# A nanobody against an archaeal DUF5615 domain-containing protein

Target sequence: MEERFLLDENVPVSIIEFLRRKGFQARRVTEAAGRGVSNGHVVDLAARSGEVILTLDSDFLIPRFNQTTKVIVVDVHPRTPPVVTQLLERYLEDCLSLLKTTKVVRVTKTGPILAENQ

Starting nanobody, numbered sequentially along the chain: QVQLVESGGGSVQAGGSLRLSCAASGRTSGILRTAWFRQAPGKERENVAVIIFVGGRTYYAESVKGRFTISRDNAKNTVYLQMNSLKPEDTAVYYCAAGLVVDPENFGPESFDYWGQGTQVTVSS

Computed backbone of the complex, before any changes:
């Protein structure tokens, strides 16, 4: 299965490189639509293109931002590139499997959780 | 909002087999793992087996490896523990527990969110 990712403006470049090394297509919102794009516009872009949103912004857990597209929210502290990359190394495949039957997966330090379990 | 009901416990001679069932009801869509624990009189509750629903990964306590098998029927929201070659040391109350997080590294009781009321397994020599 080959997924395509749309990363919001504040996601580090190293995460794009990580995804591409894993064989996924990935791009940033800034590449697609420029700077300062609202979360609603990011959702619209991803929905039209069939991309999965990968974000560090927990605002995407708010229902209006995850009804029409699939979202992975990496919800950890600290949000440094090494920590985020390590979690994605461990859990990205689990997240993609969960997204076959749900719209939103939140990745915590202890692993993926479905958004309805807040 | 999640209820877990164990069944299949009972008495059996050493060397025998039992199959435990854990049926989940209520808001089950968030359950991402299920475990069996057991507690013998005077002992602490111990993890016996875990199934992680994503990928079907399974884990076993060393004391039951090769004898017990945990499995899941996705369509019925039911997890099973097949217990073969039972020993008197397996005598305990067996509990089903469900977790909302895919956590393959922590199987302590505190890491599970919902619990059944338990079913007695008695293995006589």
């Amino acid at each position: 299965m080959e997924e395509r990712f749309l990363l919001d403006e504040n996601v580090p470049v190293s995460i794009i490189e990580f995804l591409r090394r894993k064989g996924f297509q990935a791009r940033r919102v800034t590449e697609a639509a420029g700077r300062g794009v609202s979360n609603g516009h990011v959702v619209d872009l991803a929905a039209r293109s069939g991309e999965v949103i990968l974000t560090l912004d927990s605002d995407f857990l708010i229902p209006r931002f995850n009804q029409t597209t699939k979202v992975i929210v990496v919800d950890v502290h600290p949000r440094t590139p090494p920590v985020v990359t390590q979690l994605l190394e461990r859990y990205l495949e689990d997240c993609l499997s969960l997204l076959k039957t749900t719209k939103v997966v939140r990745v915590t330090k202890t692993g993926p959780i479905l958004a309805e379990n807040q | 909002q999640v209820q877990l009901v164990e069944s299949g416990g009972g008495s059996v001679q050493a060397g025998g087999s039992l199959r435990l069932s854990c049926a989940a009801s209520g808001r089950t869509s968030g359950i991402l793992r299920t475990a069996w624990f057991r507690q013998a009189p005077g002992k602490e509750r111990e993890n016996v087996a875990v199934i992680i629903f994503v990928g079907g990964r399974t884990y076993y306590a060393e004391s039951v490896k090769g004898r017990f098998t945990i499995s899941r029927d996705n369509a019925k929201n039911t997890v099973y523990l097949q217990m073969n070659s039972l020993k008197p040391e397996d005598t305990a109350v067996y509990y089903c527990a469900a977790g909302l997080v895919v956590d393959p590294e922590n199987f302590g009781p505190e890491s599970f969110d919902y619990w059944g009321q338990g079913t007695q397994v008695t293995v006589s020599s």

Every structure and outcome here is a computed prediction, and nothing has been measured.

## Mutant 1: D103N/P104T

In the binder's CDR3, D103 grazes target T110 and P104 grazes target Y91. With D103N/P104T, predicted binding improves, and this becomes the working design.

N103 hydrogen-bonds to the backbone of T110, the backbone of T104 hydrogen-bonds to Y91, and binder V102 gains packing against target Y91 and D94. Replacing proline frees a backbone NH, which may help seat the loop, though neither edit is tested alone.

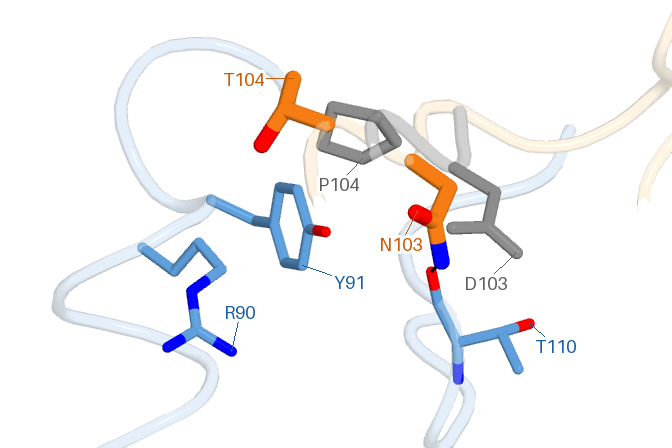
D103N/P104T beside target R90, Y91 and T110, with old side chains gray, new ones orange and target residues blue. In every panel, a dashed line is a polar contact in that particular model; the discussion ignores those that don't recur across predictions.

## Mutant 2: V54L/V102P

Binder V54, in CDR2, rests against target helix residues D94, S97 and L98. Binder V102 contacts Y91, D94 and P112, and shares a backbone hydrogen bond with P112. The V54L/V102P change sharply decreases predicted affinity.

The model finds no reliable placement. Proline cannot donate the hydrogen bond to P112, a likely cause, and leucine may also crowd the helix.

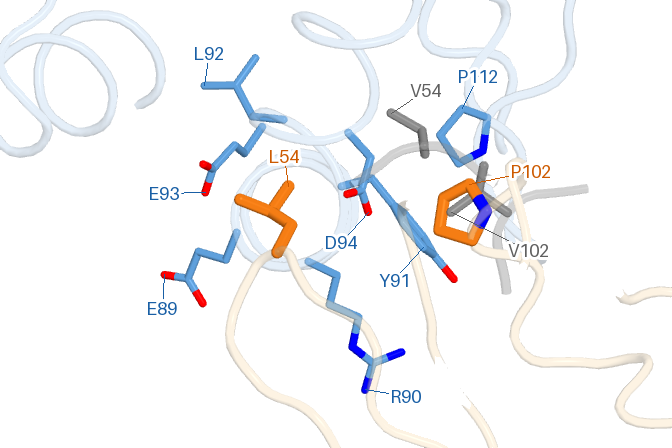
V54L/V102P near target Y91, D94 and P112.

## Mutant 3: R27T/V101F/N103K

Binder R27, in CDR1, has no lasting target contact, V101 lies against target T110, G111 and I113, and N103 bonds to T110. Modelled binding by this mutant falls far behind that of the working design.

Its position on the target is uncertain. Phenylalanine and lysine may be too large to fit beside the target's loop.

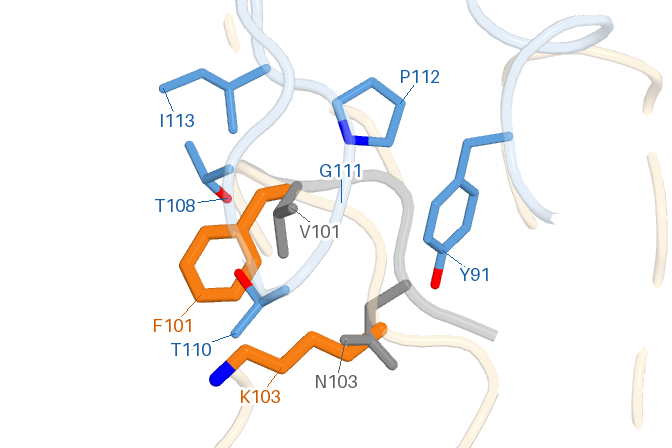
V101F and N103K near target T110, G111 and I113, with the mutant laid onto the earlier design's pose.

## Mutant 4: N103F/E105I

Binder N103 bonds to the backbone of target T110, while E105 packs against target R90 and forms a salt bridge with it. With N103F/E105I, predicted binding suffers badly.

No convincing complex emerges. Both edits put hydrocarbon where a polar group had a partner, which may explain the loss.

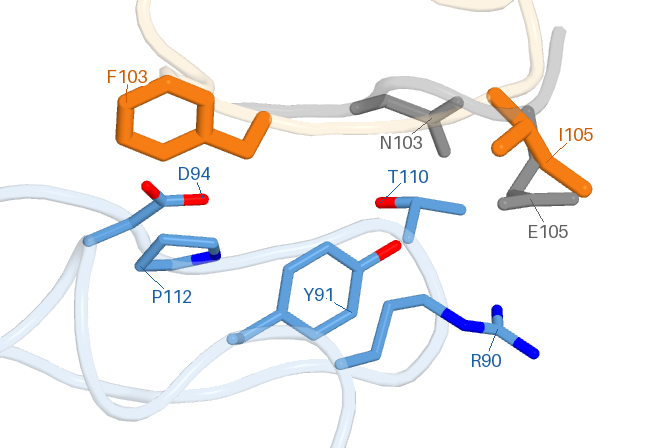
N103F/E105I near target R90, Y91 and T110.

## Mutant 5: T104E/E105A

Binder T104 bonds to target Y91 through its backbone, and E105 pairs with target R90. The T104E/E105A change decreases computed affinity.

E104 only brushes R90, and A105 makes no lasting contact. Binder V102 loses its packing on Y91 and D94, and N103 its bond to T110. Moving the acid one position along apparently cannot replace a long side chain at 105.

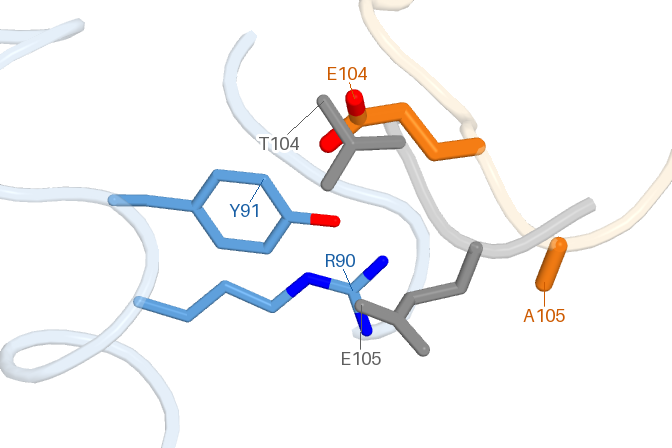
T104E/E105A beside target R90 and Y91.

## Mutant 6: L100T/N103Y

Binder L100, in CDR3, lightly touches target P112, I113 and N117, while N103 bonds to T110. Predicted binding by this mutant trails far behind the working design.

It cannot be placed with confidence. Tyrosine may be too bulky at 103, although the shorter, more polar threonine at 100 could equally be responsible.

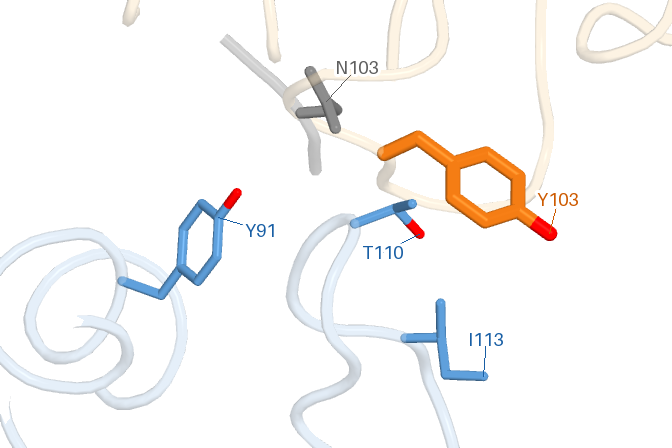
N103Y near target Y91, T110 and I113.

## Mutant 7: R57F/L100S

Binder R57, in CDR2, forms a salt bridge with target D94, and L100 skims P112, I113 and N117. With R57F/L100S, modelled binding suffers severely.

No dependable pose is found. Phenylalanine cannot balance the charge of D94, and serine removes hydrophobic bulk that may support CDR3.

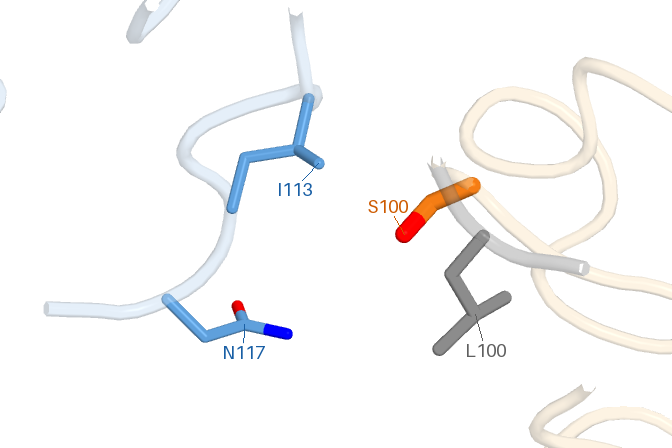
L100S near target I113 and N117.

## Mutant 8: G30R/G99A/L100T

Binder G30, in CDR1, just reaches target L114 and N117. G99, in CDR3, makes no steady contact, and L100 only slight ones. The triple change greatly decreases predicted affinity.

The complex is poorly defined, and these sparse contacts do not explain why. Altering 99 and 100 might distort CDR3.

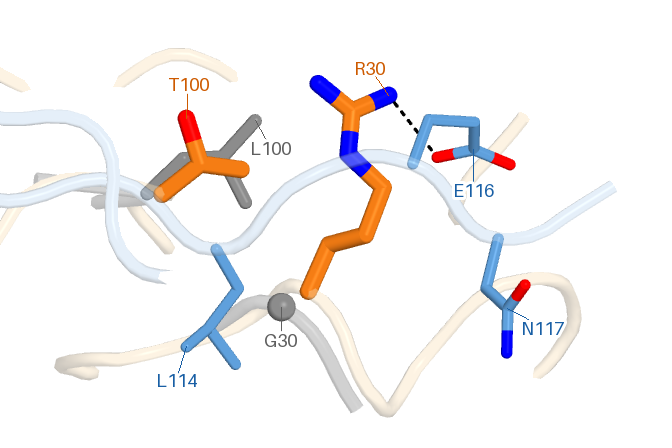
G30R and L100T near target L114, E116 and N117.

## Mutant 9: G30F/E105Q

Binder G30 grazes target L114 and N117, and E105 makes its salt bridge with target R90. Predicted binding by G30F/E105Q surpasses that of the working design, which it replaces.

F30 packs against L114, E116 and N117, plausibly covering surface that glycine left bare. Q105 still lies against R90, so the salt bridge appears dispensable, at least alongside F30.

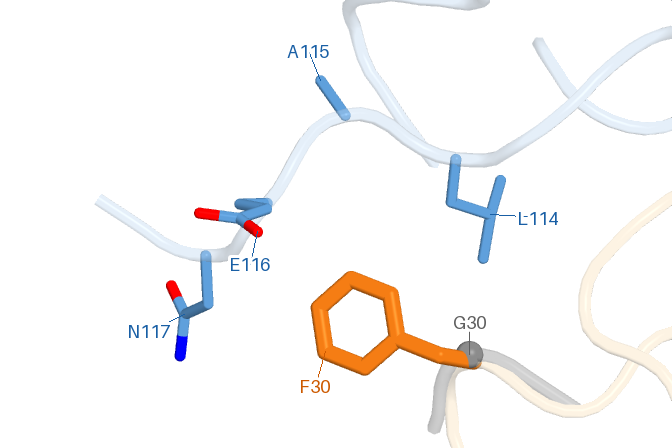
G30F beside target L114, E116 and N117.

## Mutant 10: F30I/V54P/V102L

Binder F30 covers target L114, E116 and N117, V54 contacts D94 and L98, and V102 sits against Y91, D94 and P112. With these three edits, computed binding suffers heavily.

I30 only grazes L114, and P54 only L98. L102 keeps the backbone bond to P112 but trades Y91 for L98. Binder T104 loses its bond to Y91, and Q105 its packing on R90. Shape evidently matters here as well as hydrophobicity.

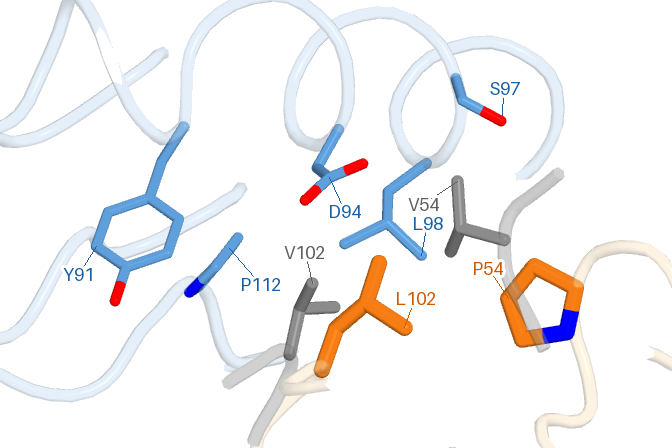
V54P and V102L near target Y91, D94, L98 and P112.

## Mutant 11: S29M/F30H/L32Y

In the binder's CDR1, S29 brushes target L114, F30 packs against L114, E116 and N117, and L32 nestles against L98, I113 and L114. The S29M/F30H/L32Y change steeply decreases predicted affinity.

No pose is trustworthy. Histidine and tyrosine bring polar groups to a largely hydrophobic patch, and tyrosine may not fit the space leucine fills.

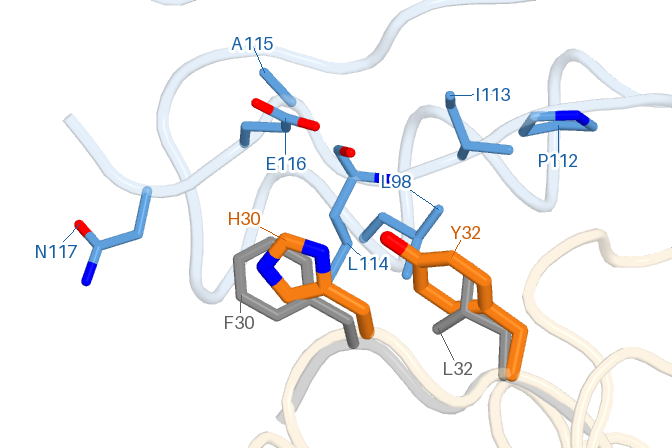
F30H and L32Y near target L98, I113 and L114, with the mutant laid onto the earlier design's pose.

## Mutant 12: V54I/R57N

Binder V54 rests on target D94 and L98, and R57 pairs with D94. Modelled binding by V54I/R57N falls well short of the working design.

The binder has no settled position. Asparagine lacks arginine's reach and charge, a likelier cause than isoleucine's extra carbon, though the two are not separated.

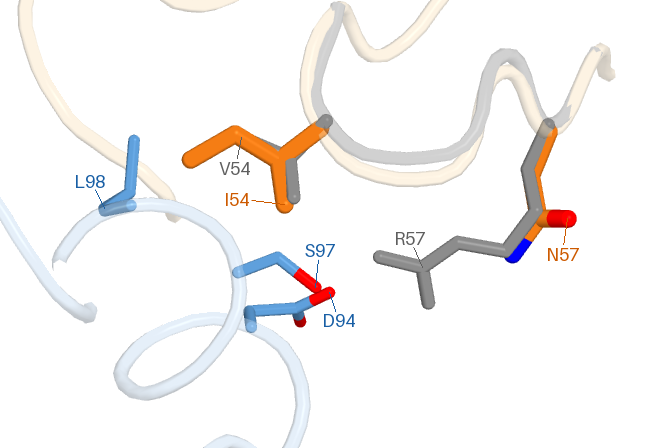
V54I/R57N near target D94, S97 and L98, with the mutant laid onto the earlier design's pose.

## Mutant 13: L100R/V102Y

Binder L100 skims target P112 and I113, while V102 contacts Y91, D94 and P112. With L100R/V102Y, predicted binding suffers greatly.

R100 lies near the like charge of target R106. Y102 keeps the backbone bond to P112 but packs against D94, S97 and L98. Although binder Q105 gains a bond to the backbone of R90, V54 and R57 lose their hold on D94, and T104 its bond to Y91. The ring probably displaces CDR2 from the helix.

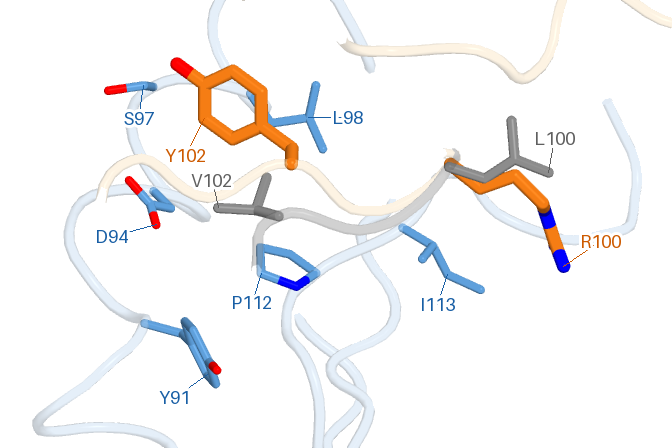
L100R/V102Y near target D94, S97, L98, P112 and I113.

## Mutant 14: R57N/L100Y

Binder R57 forms the salt bridge with target D94, and L100 grazes P112 and I113. The R57N/L100Y change decreases expected affinity by a wide margin.

Placement is unreliable. As in mutants 7 and 12, D94 loses its charged partner, but tyrosine may also disturb CDR3.

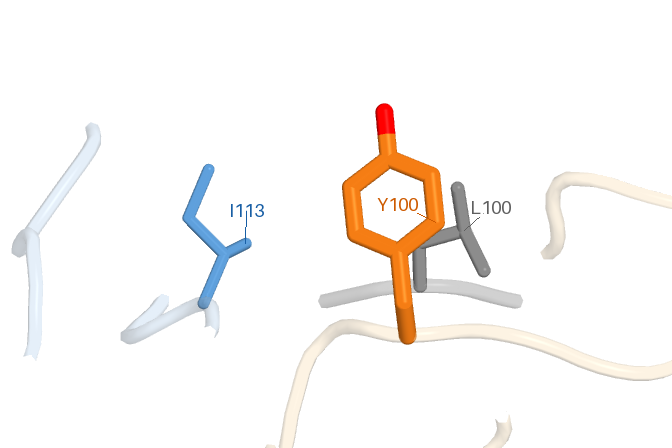
L100Y near target I113.

## Mutant 15: S29T/V101A/N103D

Binder S29 brushes target L114, V101 lies against T110, G111 and I113, and N103 bonds to the backbone of T110. Predicted binding by this mutant exceeds that of the working design, and all three edits are carried forward.

T29 still only brushes L114, A101 packs against T110 alone, and D103 packs there without the hydrogen bond. These contacts do not explain the gain; perhaps a smaller residue at 101 lets the loop settle.

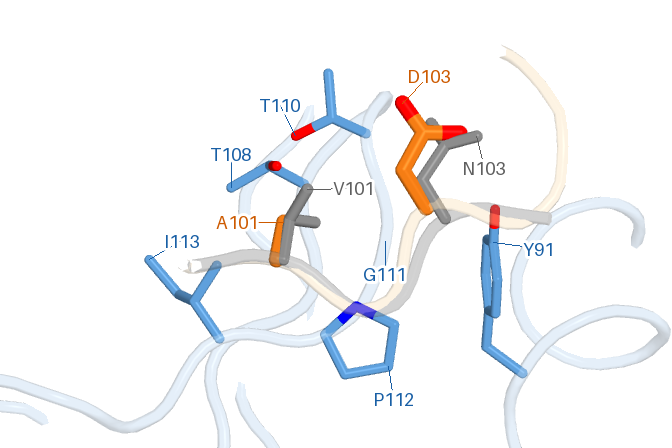
V101A and N103D beside target T110, G111 and I113.

## Mutant 16: L100T/D103N

Binder L100 lightly touches target P112 and I113, and D103 rests against T110. With L100T/D103N, computed binding deteriorates sharply.

No clear binding mode remains. Earlier working designs accommodate N103, so suspicion falls on L100T, which also appears in mutants 6 and 8.

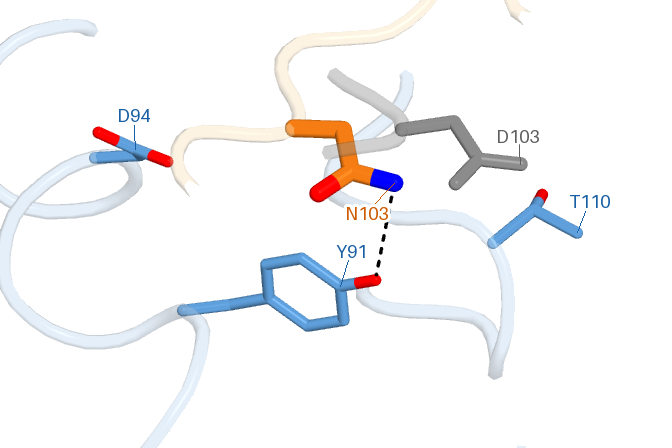
D103N near target Y91, D94 and T110.

## Mutant 17: L32I/R57D

Binder L32 contacts target L98, I113 and L114, and R57 pairs with D94. The L32I/R57D change drastically decreases predicted affinity.

The model cannot settle on a complex. Aspartate at 57 would repel D94, and isoleucine's different branching may fit the hydrophobic patch less well.

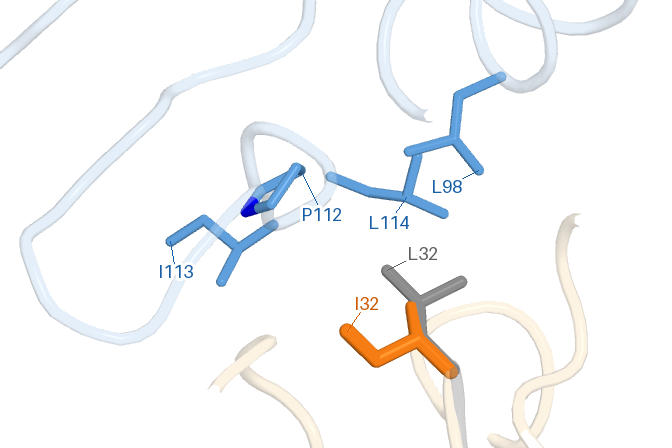
L32I near target L98, I113 and L114, with the mutant laid onto the earlier design's pose.

## What the target wants

The best design is mutant 15, which differs from the start by S29T/G30F/V101A/P104T/E105Q. Its interface is modelled with confidence, and its predicted binding is far better than the starting nanobody's.

Final sequence: QVQLVESGGGSVQAGGSLRLSCAASGRTTFILRTAWFRQAPGKERENVAVIIFVGGRTYYAESVKGRFTISRDNAKNTVYLQMNSLKPEDTAVYYCAAGLAVDTQNFGPESFDYWGQGTQVTVSS

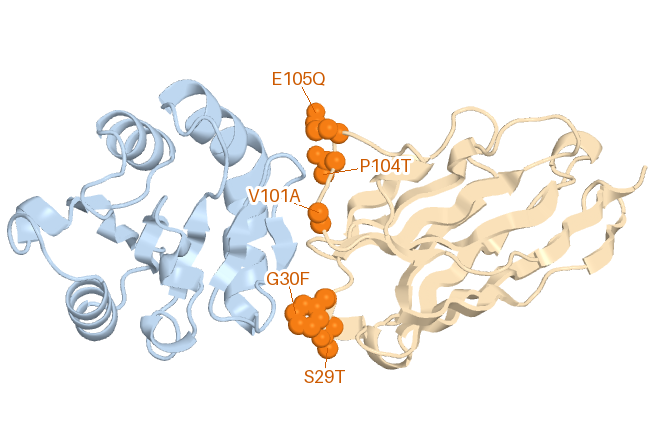
The final complex, with the target pale blue, the binder pale orange and side chains that differ from the start as orange spheres.

Because edits always come in groups, preferences at single positions are inferences. In CDR1, the predictions favor phenylalanine at 30 against target L114 and E116, and leucine at 32 against L98, I113 and L114. In CDR2, they favor a compact valine at 54 against D94 and L98, and arginine at 57 to pair with D94.

In CDR3, they favor valine at 102 with its backbone bonded to target P112, and threonine at 104 with its backbone bonded to Y91. Beside target T110, they favor a small residue at 101 and aspartate or asparagine at 103. A long polar side chain at 105, charged or not, suits R90. Leucine at 100 is worth keeping despite its slight contact, since every mutant replacing it is predicted to bind far worse.

The predictions argue against proline at 102, bulky side chains at 101 to 103, alanine or isoleucine at 105, and any loss of positive charge at 57.